The target, a PhzF family phenazine biosynthesis protein or one domain of it: MKIKIYQVDAFTDQLFGGNPAAICPLDKWLPDSLMQKIAAENNLAETAFFVPNSNNSKYEVRWFTPELEVDLCGHATLATAHIIFTEMSPLKEEIIFQTMQAGELTVTRRKEDGLYTINFPARPIAKSRFA

The starting binder, an 88-residue minibinder: MKRYKYRITFDIPVGKTLKEAREEQKKKAEERVKKIQKETGADEIEVRADGIQIEFDENFNPRPERATETMTATKFGEEDEEIEIEIN

A model of the two together, with the target as the first chain:
């Protein structure tokens, strides 16, 4: 079995804590224990795995530290989008990621200057009732 | 039913992780809920975070951004009325 691994080198990203990330395109999901072992062997801040959705416009994405799976990683999401835009789909300007627990994330690349934007969807936070 | 709809805009701090920034904003929202309940006598307050966009520069550093929350404070047993309030 062959797994392609890209390494996106560290950049300063105080919002996301920017360390190098490994980015692994997959045709289909691997067993969870195998993905965790790969992340442990990479020994980077995070390893991202992604699988294309059936309609080719969205990707499912999952993130692992060397020790465990995490439910949201903005730095690794940005790195994953960068790999898709530069290595796989250079004409796309938008990528939609489906996550297990954080909902959909959208990454856009702006026409004018190629800069990236991550869109986080609206969500309810709380509802309080008072006696 | 009387409703006060607050639209609250705030800065997202640049020097924190996204998780830390979200936790800080959650605490501020809880404090604001207490203040609004005292001011309005609301029976119910619902908080909803609006979607946000974070832009990144060519070195993948985030640019400063602002976020918006909506708080709806509802008081039952009164005439129907809706009041909109902006906090910047």
């Amino acid at each position: 079995m062959k797994i392609k691994i890209y390494q996106v080198d560290a950049f300063t990203d105080q919002l996301f804590g920017g360390n190098p990330a490994a980015i692994c395109p997959l045709d289909k999901w691997l067993p969870d224990s195998l993905m965790q072992k790969i992340a442990a062997e990479n020994n980077l801040a995070e390893t991202a795995f992604f699988v294309p959705n059936s309609n080719n416009s969205k990707y499912e994405v999952r993130w692992f530290t060397p020790e465990l799976e995490v439910d949201l990683c903005g730095h690794a999401t940005l790195a994953t989008a960068h790999i898709i835009f530069t290595e796989m789909s250079p004409l796309k300007e938008e990528i939609i990621f489906q996550t297990m627990q954080a909902g959909e994330l959208t990454v856009t690349r702006r026409k004018e200057d190629g800069l990236y934007t991550i869109n986080f969807p609206a969500r309810p936070i709380a509802k309080s009732r008072f006696a | 039913m009387k409703r006060y709809k607050y639209r609250i805009t705030f800065d997202i701090p640049v020097g924190k992780t996204l998780k830390e920034a979200r936790e800080e904003q959650k605490k501020k929202a809880e404090e604001r809920v207490k203040k609004i309940q005292k001011e309005t006598g609301a029976d119910e307050i619902e908080v909803r975070a609006d979607g946000i966009q974070i832009e990144f520069d060519e070195n993948f550093n985030p640019r400063p951004e602002r976020a918006t929350e909506t708080m709806t404070a509802t008081k039952f047993g009164e005439e129907d009325e809706e009041i909109e309030i902006e906090i910047n």

The site runs along two target strands, around Y116 to N119 and R123 to F130, and the loop between them, which carries F120. The binder lays its second and third strands against these, and its F60 reaches a target helix at L78 and H82. All structures and binding effects here come from prediction, not from laboratory tests. Each mutant is compared with the parent, the best binder so far.

Problem. Is changing K to L at position 16, D to E at position 57 and P to A at position 62 harmful or helpful?

Solution. Harmful, the prediction suggests. The mutant has no reliable placement on the target. Binder loop residues K16 and P62 lie by target L15, and D57 grazes target L115. Alanine may loosen a loop that proline stiffens, but no single change can be blamed.

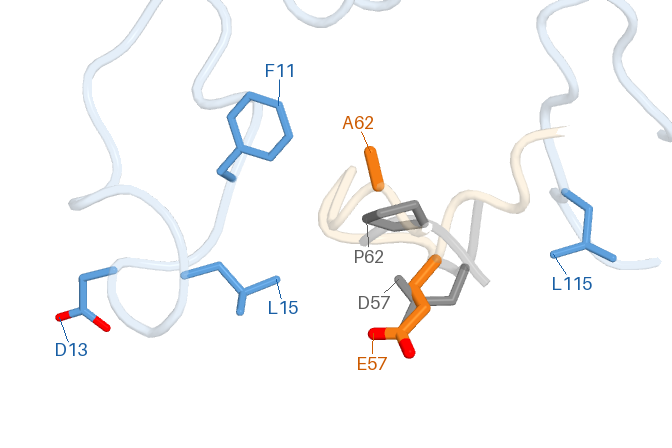
P to A at position 62 and D to E at position 57 near target L15 and L115, with old side chains gray, new ones orange and target residues blue. In every panel, a dashed line is a polar contact in that particular model; the text counts only contacts that most of the models share.

Problem. Comment on whether V to F at position 47, A to D at position 49 and Q to E at position 53 favour or disfavour binding.

Solution. They disfavour predicted binding, leaving the docking uncertain. Binder V47 and A49 make backbone hydrogen bonds to target A126 and R123, and Q53 hydrogen-bonds to target N119. Added bulk and charge may disturb this strand pairing.

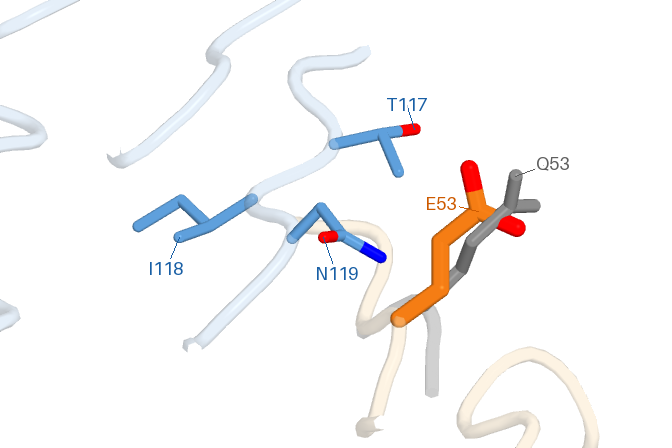
Q to E at position 53, with target T117, I118 and N119.

Problem. Would a mutant with V to P at position 14 and F to Y at position 56 outcompete the parent?

Solution. No, it is predicted to lose, and no convincing complex emerges. Binder V14 only brushes target Q14, while F56 nestles against target F16, L78 and I118. These contacts do not reveal why the pair fails.

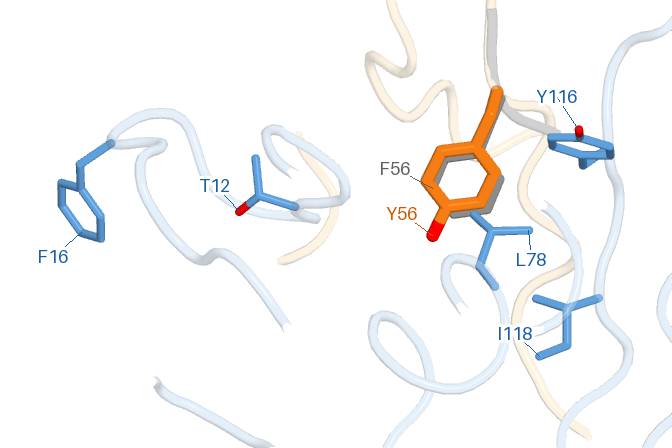
F to Y at position 56, with target F16, L78, Y116 and I118.

Problem. Are E to W at position 44, I to L at position 54 and D to Q at position 57 harmful or helpful?

Solution. Apparently harmful, with no dependable fit modelled. Tryptophan cannot make binder E44's salt bridges to target K127 and R129. Leucine also reshapes the side chain resting on target L15 and F120, and is less suited to a strand than isoleucine. Either could matter.

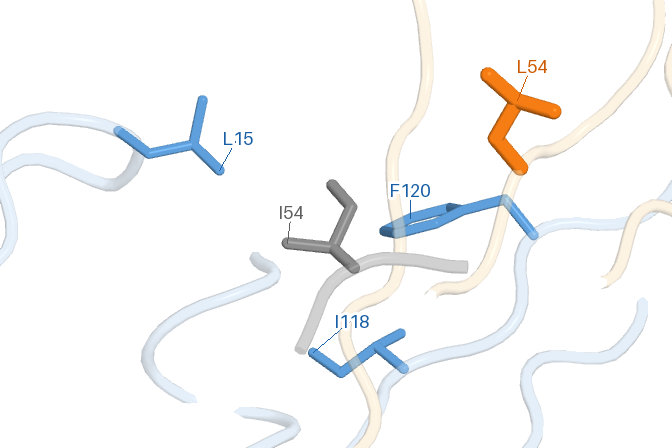
I to L at position 54, overlaid on the parent's pose, with target L15, I118 and F120.

Problem. Comment on how E to P at position 44 and E to V at position 55 affect binding.

Solution. They disfavour it in the prediction, which finds no settled arrangement. The binder gives up the acids that pair with target K127, R129 and R110. Proline also lacks a backbone NH and may distort the second strand.

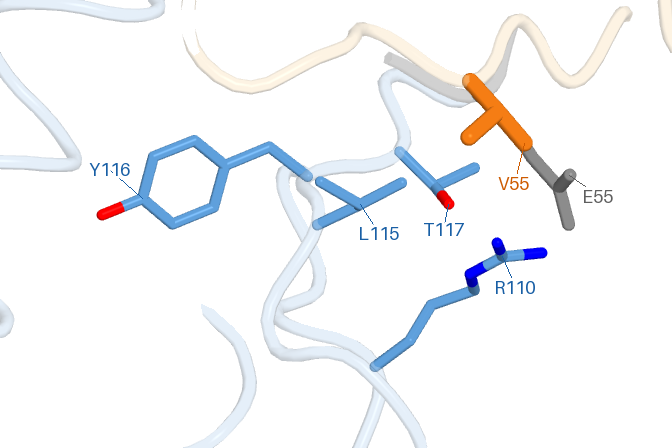
E to V at position 55, with target R110, Y116 and T117.

Problem. Would R to Q at position 22 with I to V at position 52 outcompete the parent?

Solution. No, it is expected to lose, and its position on the target is unclear. Glutamine removes a positive charge near target R123, but binder R22 also leans on target F120, to which I52 makes a backbone hydrogen bond. Shorter side chains may cover this loop less well.

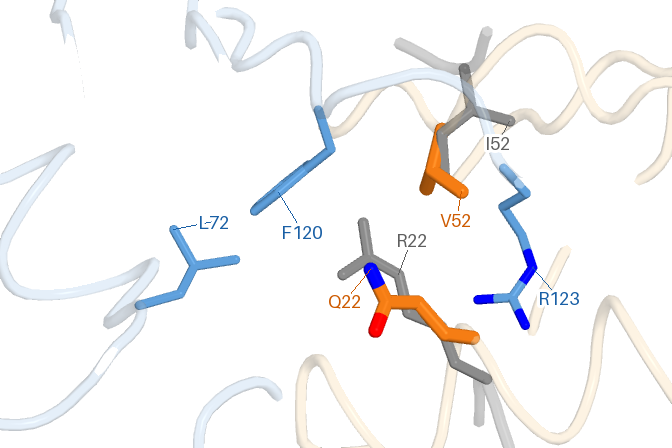
I to V at position 52 and R to Q at position 22, with target F120 and R123.

Problem. Are V to P at position 14, K to I at position 16 and V to F at position 47 harmful or helpful?

Solution. Harmful, by prediction, with no trustworthy docking. The binder's two loop positions hardly meet the target, whereas V47 pairs with target A126. Phenylalanine here has now featured in two losses, so a ring may fit poorly, though it is never tested alone.

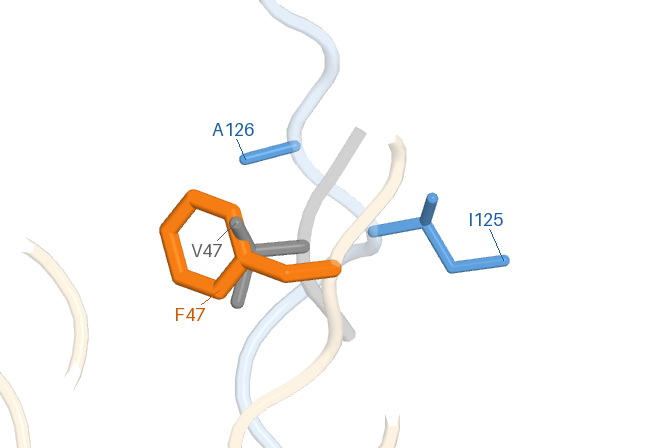
V to F at position 47, with target I125 and A126.

Problem. Comment on whether T to I at position 17, E to V at position 44 and E to I at position 58 favour binding.

Solution. They disfavour computed binding, and the complex is ill defined. Binder T17 and E58 merely skim target L15 and L115, perhaps offering isoleucine little to bury. Valine at 44 gives up the salt bridges without a polar replacement.

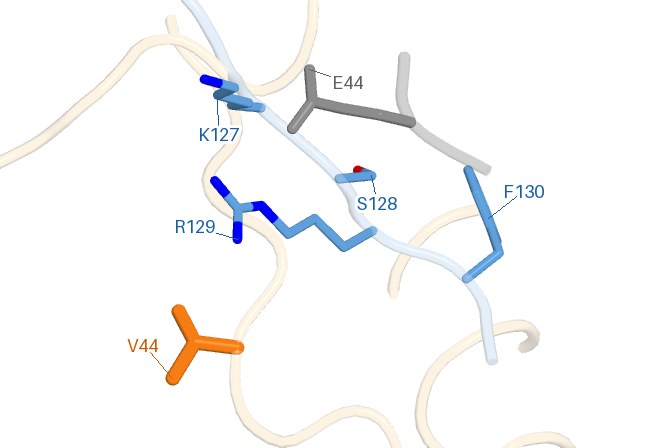
E to V at position 44, overlaid on the parent's pose, with target K127 and R129.

Problem. Would E to A at position 44 with E to D at position 46 outcompete the parent?

Solution. No, it would plausibly lose, as the model cannot place it securely. Both binder glutamates lie against target K127. Removing one acid and shortening the other may leave that lysine poorly partnered.

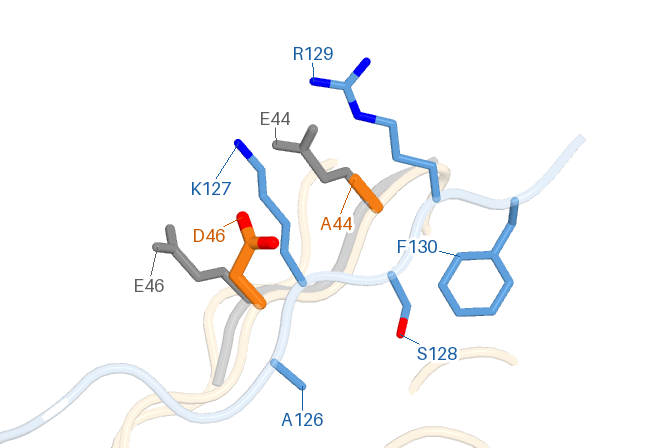
E to A at position 44 and E to D at position 46, overlaid on the parent's pose, with target K127 and R129.

Problem. Are A to I at position 42 and R to H at position 63 harmful or helpful?

Solution. Harmful, it seems, with the predicted placement in doubt. Binder A42 scarcely reaches target F130, and histidine should ease the repulsion between binder R63 and target R110. The contacts leave this loss unexplained.

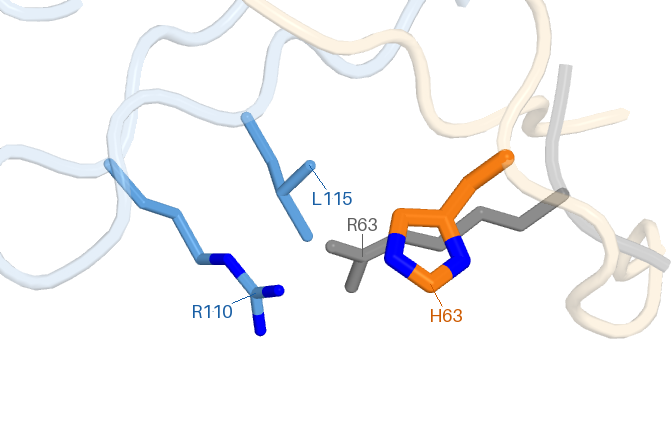
R to H at position 63, with target R110 and L115.

Problem. Comment on whether V to P at position 14 and P to S at position 64 favour or disfavour binding.

Solution. They strongly favour predicted binding, and this mutant becomes the parent. Neither new residue keeps a steady hold on the target. Elsewhere, binder V47 gains contact with target A126 and I52 with target R123, while binder L18 leaves target F120 and I54 leaves target L15. Moving a proline may reseat the binder indirectly. P14 appeared in earlier losses, so its context seems to matter.

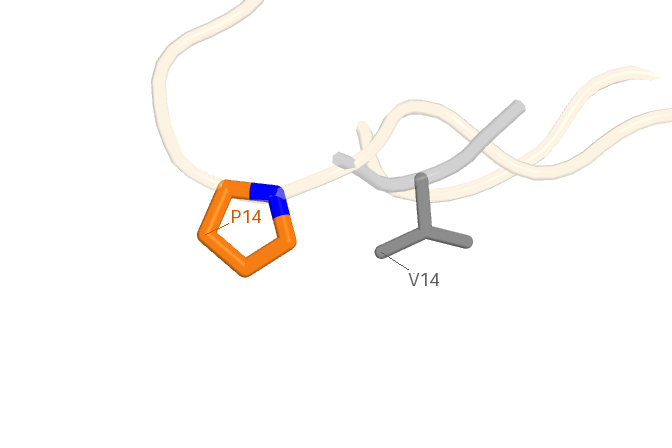
V to P at position 14, with the old binder overlaid on the new pose and no target residue near enough to draw.

Problem. Would K to E at position 19, K to E at position 34 and F to Y at position 56 outcompete the parent?

Solution. Yes, the prediction favours this mutant, and it becomes the parent. Binder Y56 retains target L78 and I118 and the backbone bond to target Y116, but leaves target F16. Binder F60 trades target F11 for A79. The new helix glutamates make no lasting target contact, though negative charge may suit this basic site. Tyrosine lost in an earlier mutant and cannot take sole credit.

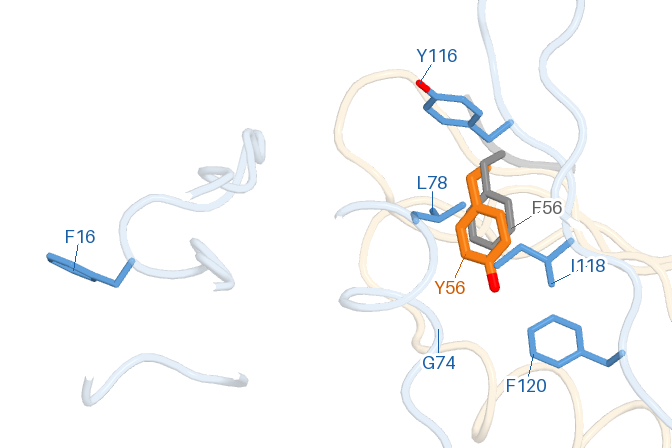
F to Y at position 56, with target F16, L78, Y116 and I118.

Problem. Are V to Y at position 47, A to I at position 49 and I to V at position 54 harmful or helpful?

Solution. Harmful, as modelled. Binder positions 47 and 49 both lose target I125, although I49 now rests against target R123 and V54 still touches target F120. Binder E44 also loses its salt bridge to target K127. Larger side chains may shift the second strand.

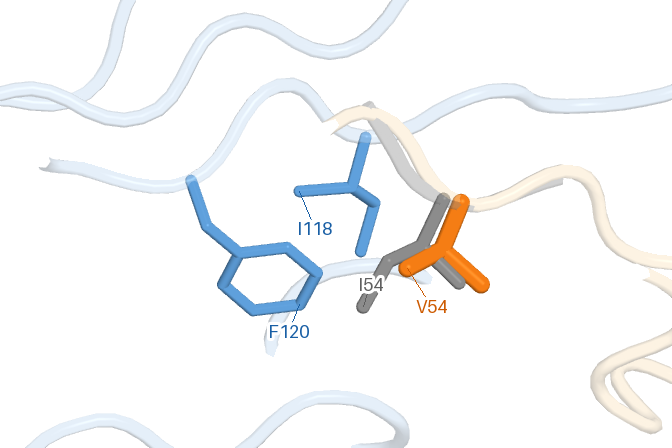
I to V at position 54, with target I118 and F120.

Problem. Comment on how E to A at position 44, R to M at position 48 and R to G at position 63 affect binding.

Solution. They strongly disfavour predicted binding, and no clear binding mode remains. Binder R48 has only glancing contact around target P124, and R63 sits near the like-charged target R110. Lost salt bridges at 44, or a fourth strand loosened by glycine, may outweigh any relief from repulsion.

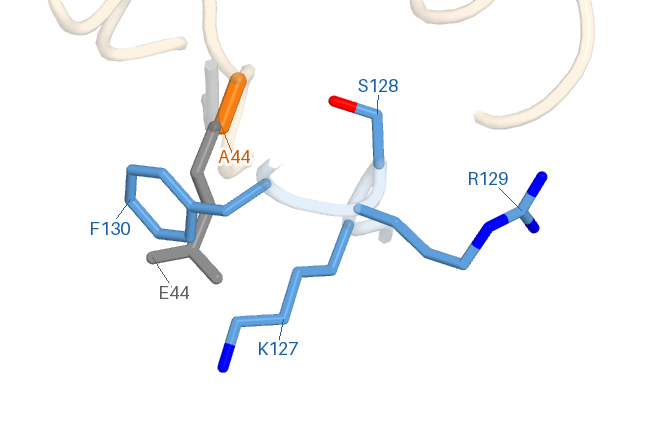
E to A at position 44, with target K127 and R129.

Problem. Would I to R at position 52 with I to V at position 54 outcompete the parent?

Solution. No, it is predicted to lose by a wide margin. Both binder positions keep their backbone bonds and touch target F120, but R52 loses isoleucine's contacts with target A122 and R123. Binder R22 also leaves target R123. A positive side chain probably suits that neighbourhood poorly, though valine may contribute.

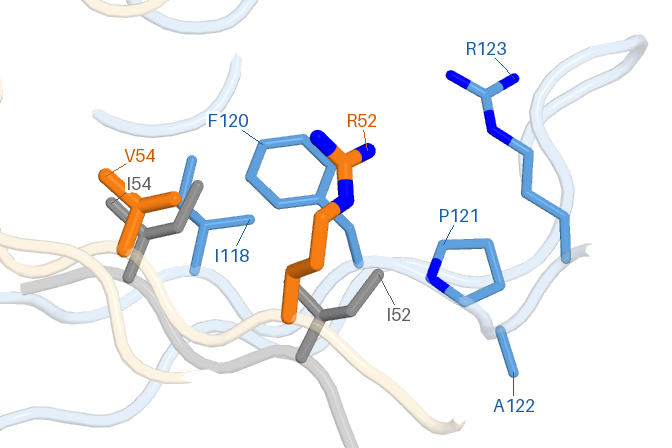
I to R at position 52 and I to V at position 54, with target F120, A122 and R123.

Problem. Are E to S at position 44 and E to D at position 55 harmful or helpful?

Solution. Neither, apparently: predicted binding is about level, and the parent stays. Binder S44 touches target R129 but forms no salt bridge. However, binder E46 now bridges to target K127, while D55 bridges to target R110 and hydrogen-bonds to target T117. These gains may compensate, so E44 is not indispensable.

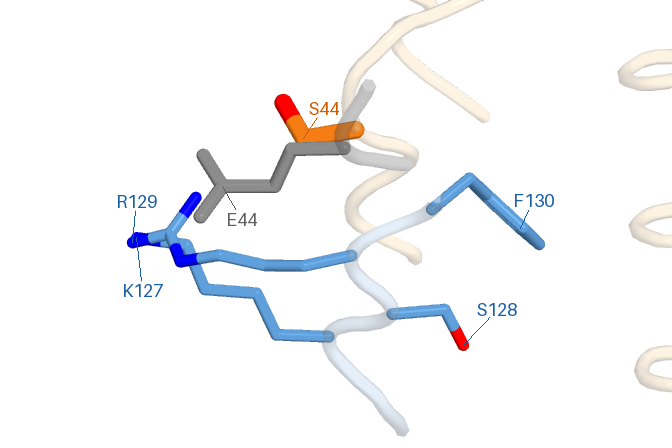
E to S at position 44, with target K127 and R129.

Problem. Comment on whether E to N at position 44, I to K at position 54 and R to Y at position 63 favour binding.

Solution. They strongly disfavour it in the model, which yields no credible complex. Lysine puts a charge where binder I54 meets the hydrophobic target F120, and asparagine gives up the salt bridges. Either may outweigh removing the positive charge near target R110.

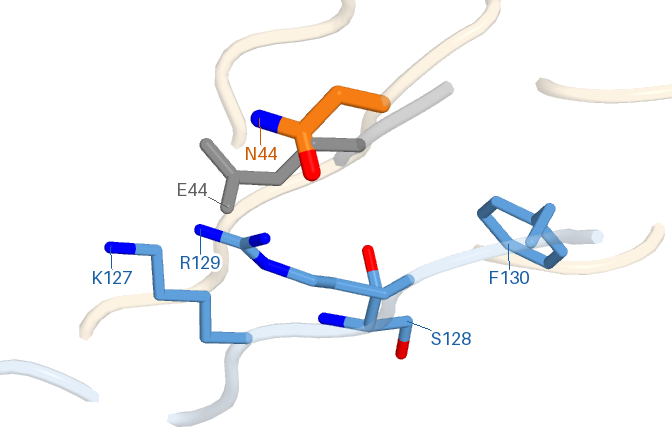
E to N at position 44, overlaid on the parent's pose, with target K127 and R129.

Problem. Would I to V at position 54 with Y to F at position 56 outcompete the parent?

Solution. No, it is expected to lose heavily. Both new residues reach target L15, and binder F56 regains target F16. Yet binder V47 loses side-chain contact with target A126, and I52 with target F120 and R123. The binder seems to slip back toward its starting position. Every mutant carrying V54 loses, so this does not isolate tyrosine's contribution.

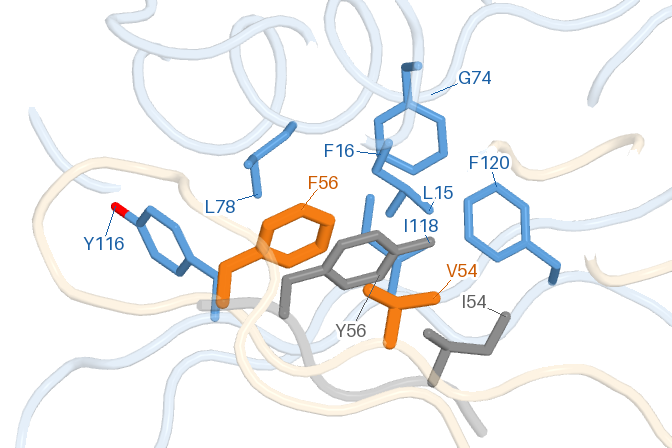
Y to F at position 56 and I to V at position 54, with target L15, F16, L78 and F120.

The best design carries P14, E19, E34, Y56 and S64. It is predicted to bind far better than the start, with a confidently modelled interface: MKRYKYRITFDIPPGKTLEEAREEQKKKAEERVEKIQKETGADEIEVRADGIQIEYDENFNPRSERATETMTATKFGEEDEEIEIEIN

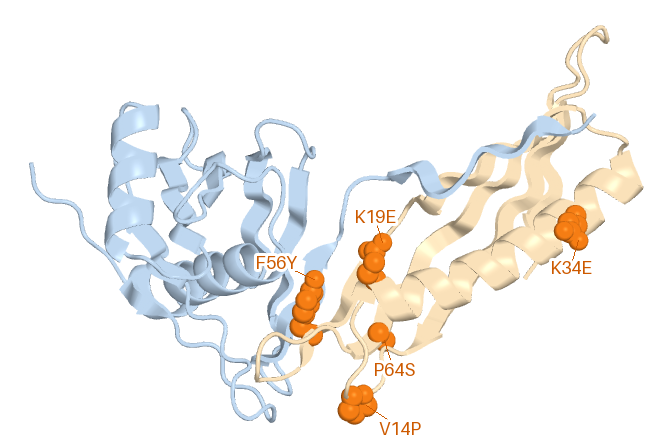
The final complex, target pale blue and binder pale orange, with side chains that differ from the start as orange spheres.

The predictions favour a binder that pairs its backbone with the target from Y116 to F130, through binder positions 43, 45, 47, 49, 52, 54 and 56. They favour compact V47 and A49 against target I125, hydrophobic I45 against target F130, and isoleucines at 52 and 54 around target F120. Aromatic Y56 and F60 cover target L78 and its neighbours, and polar Q53 hydrogen-bonds to target N119. Target K127 and R129 appear to welcome acidic partners, supplied by binder E44, though acids at 46 and 55 may make up for its loss.

Since changes always come in groups, the warnings are inferences: avoid rings at 47, bulk or charge at 49, positive charges at 52 and 54, valine at 54, and removing E44 without compensation. Extra contact with target L15 and F16 brings no predicted advantage when the hold on target F120 to A126 slackens.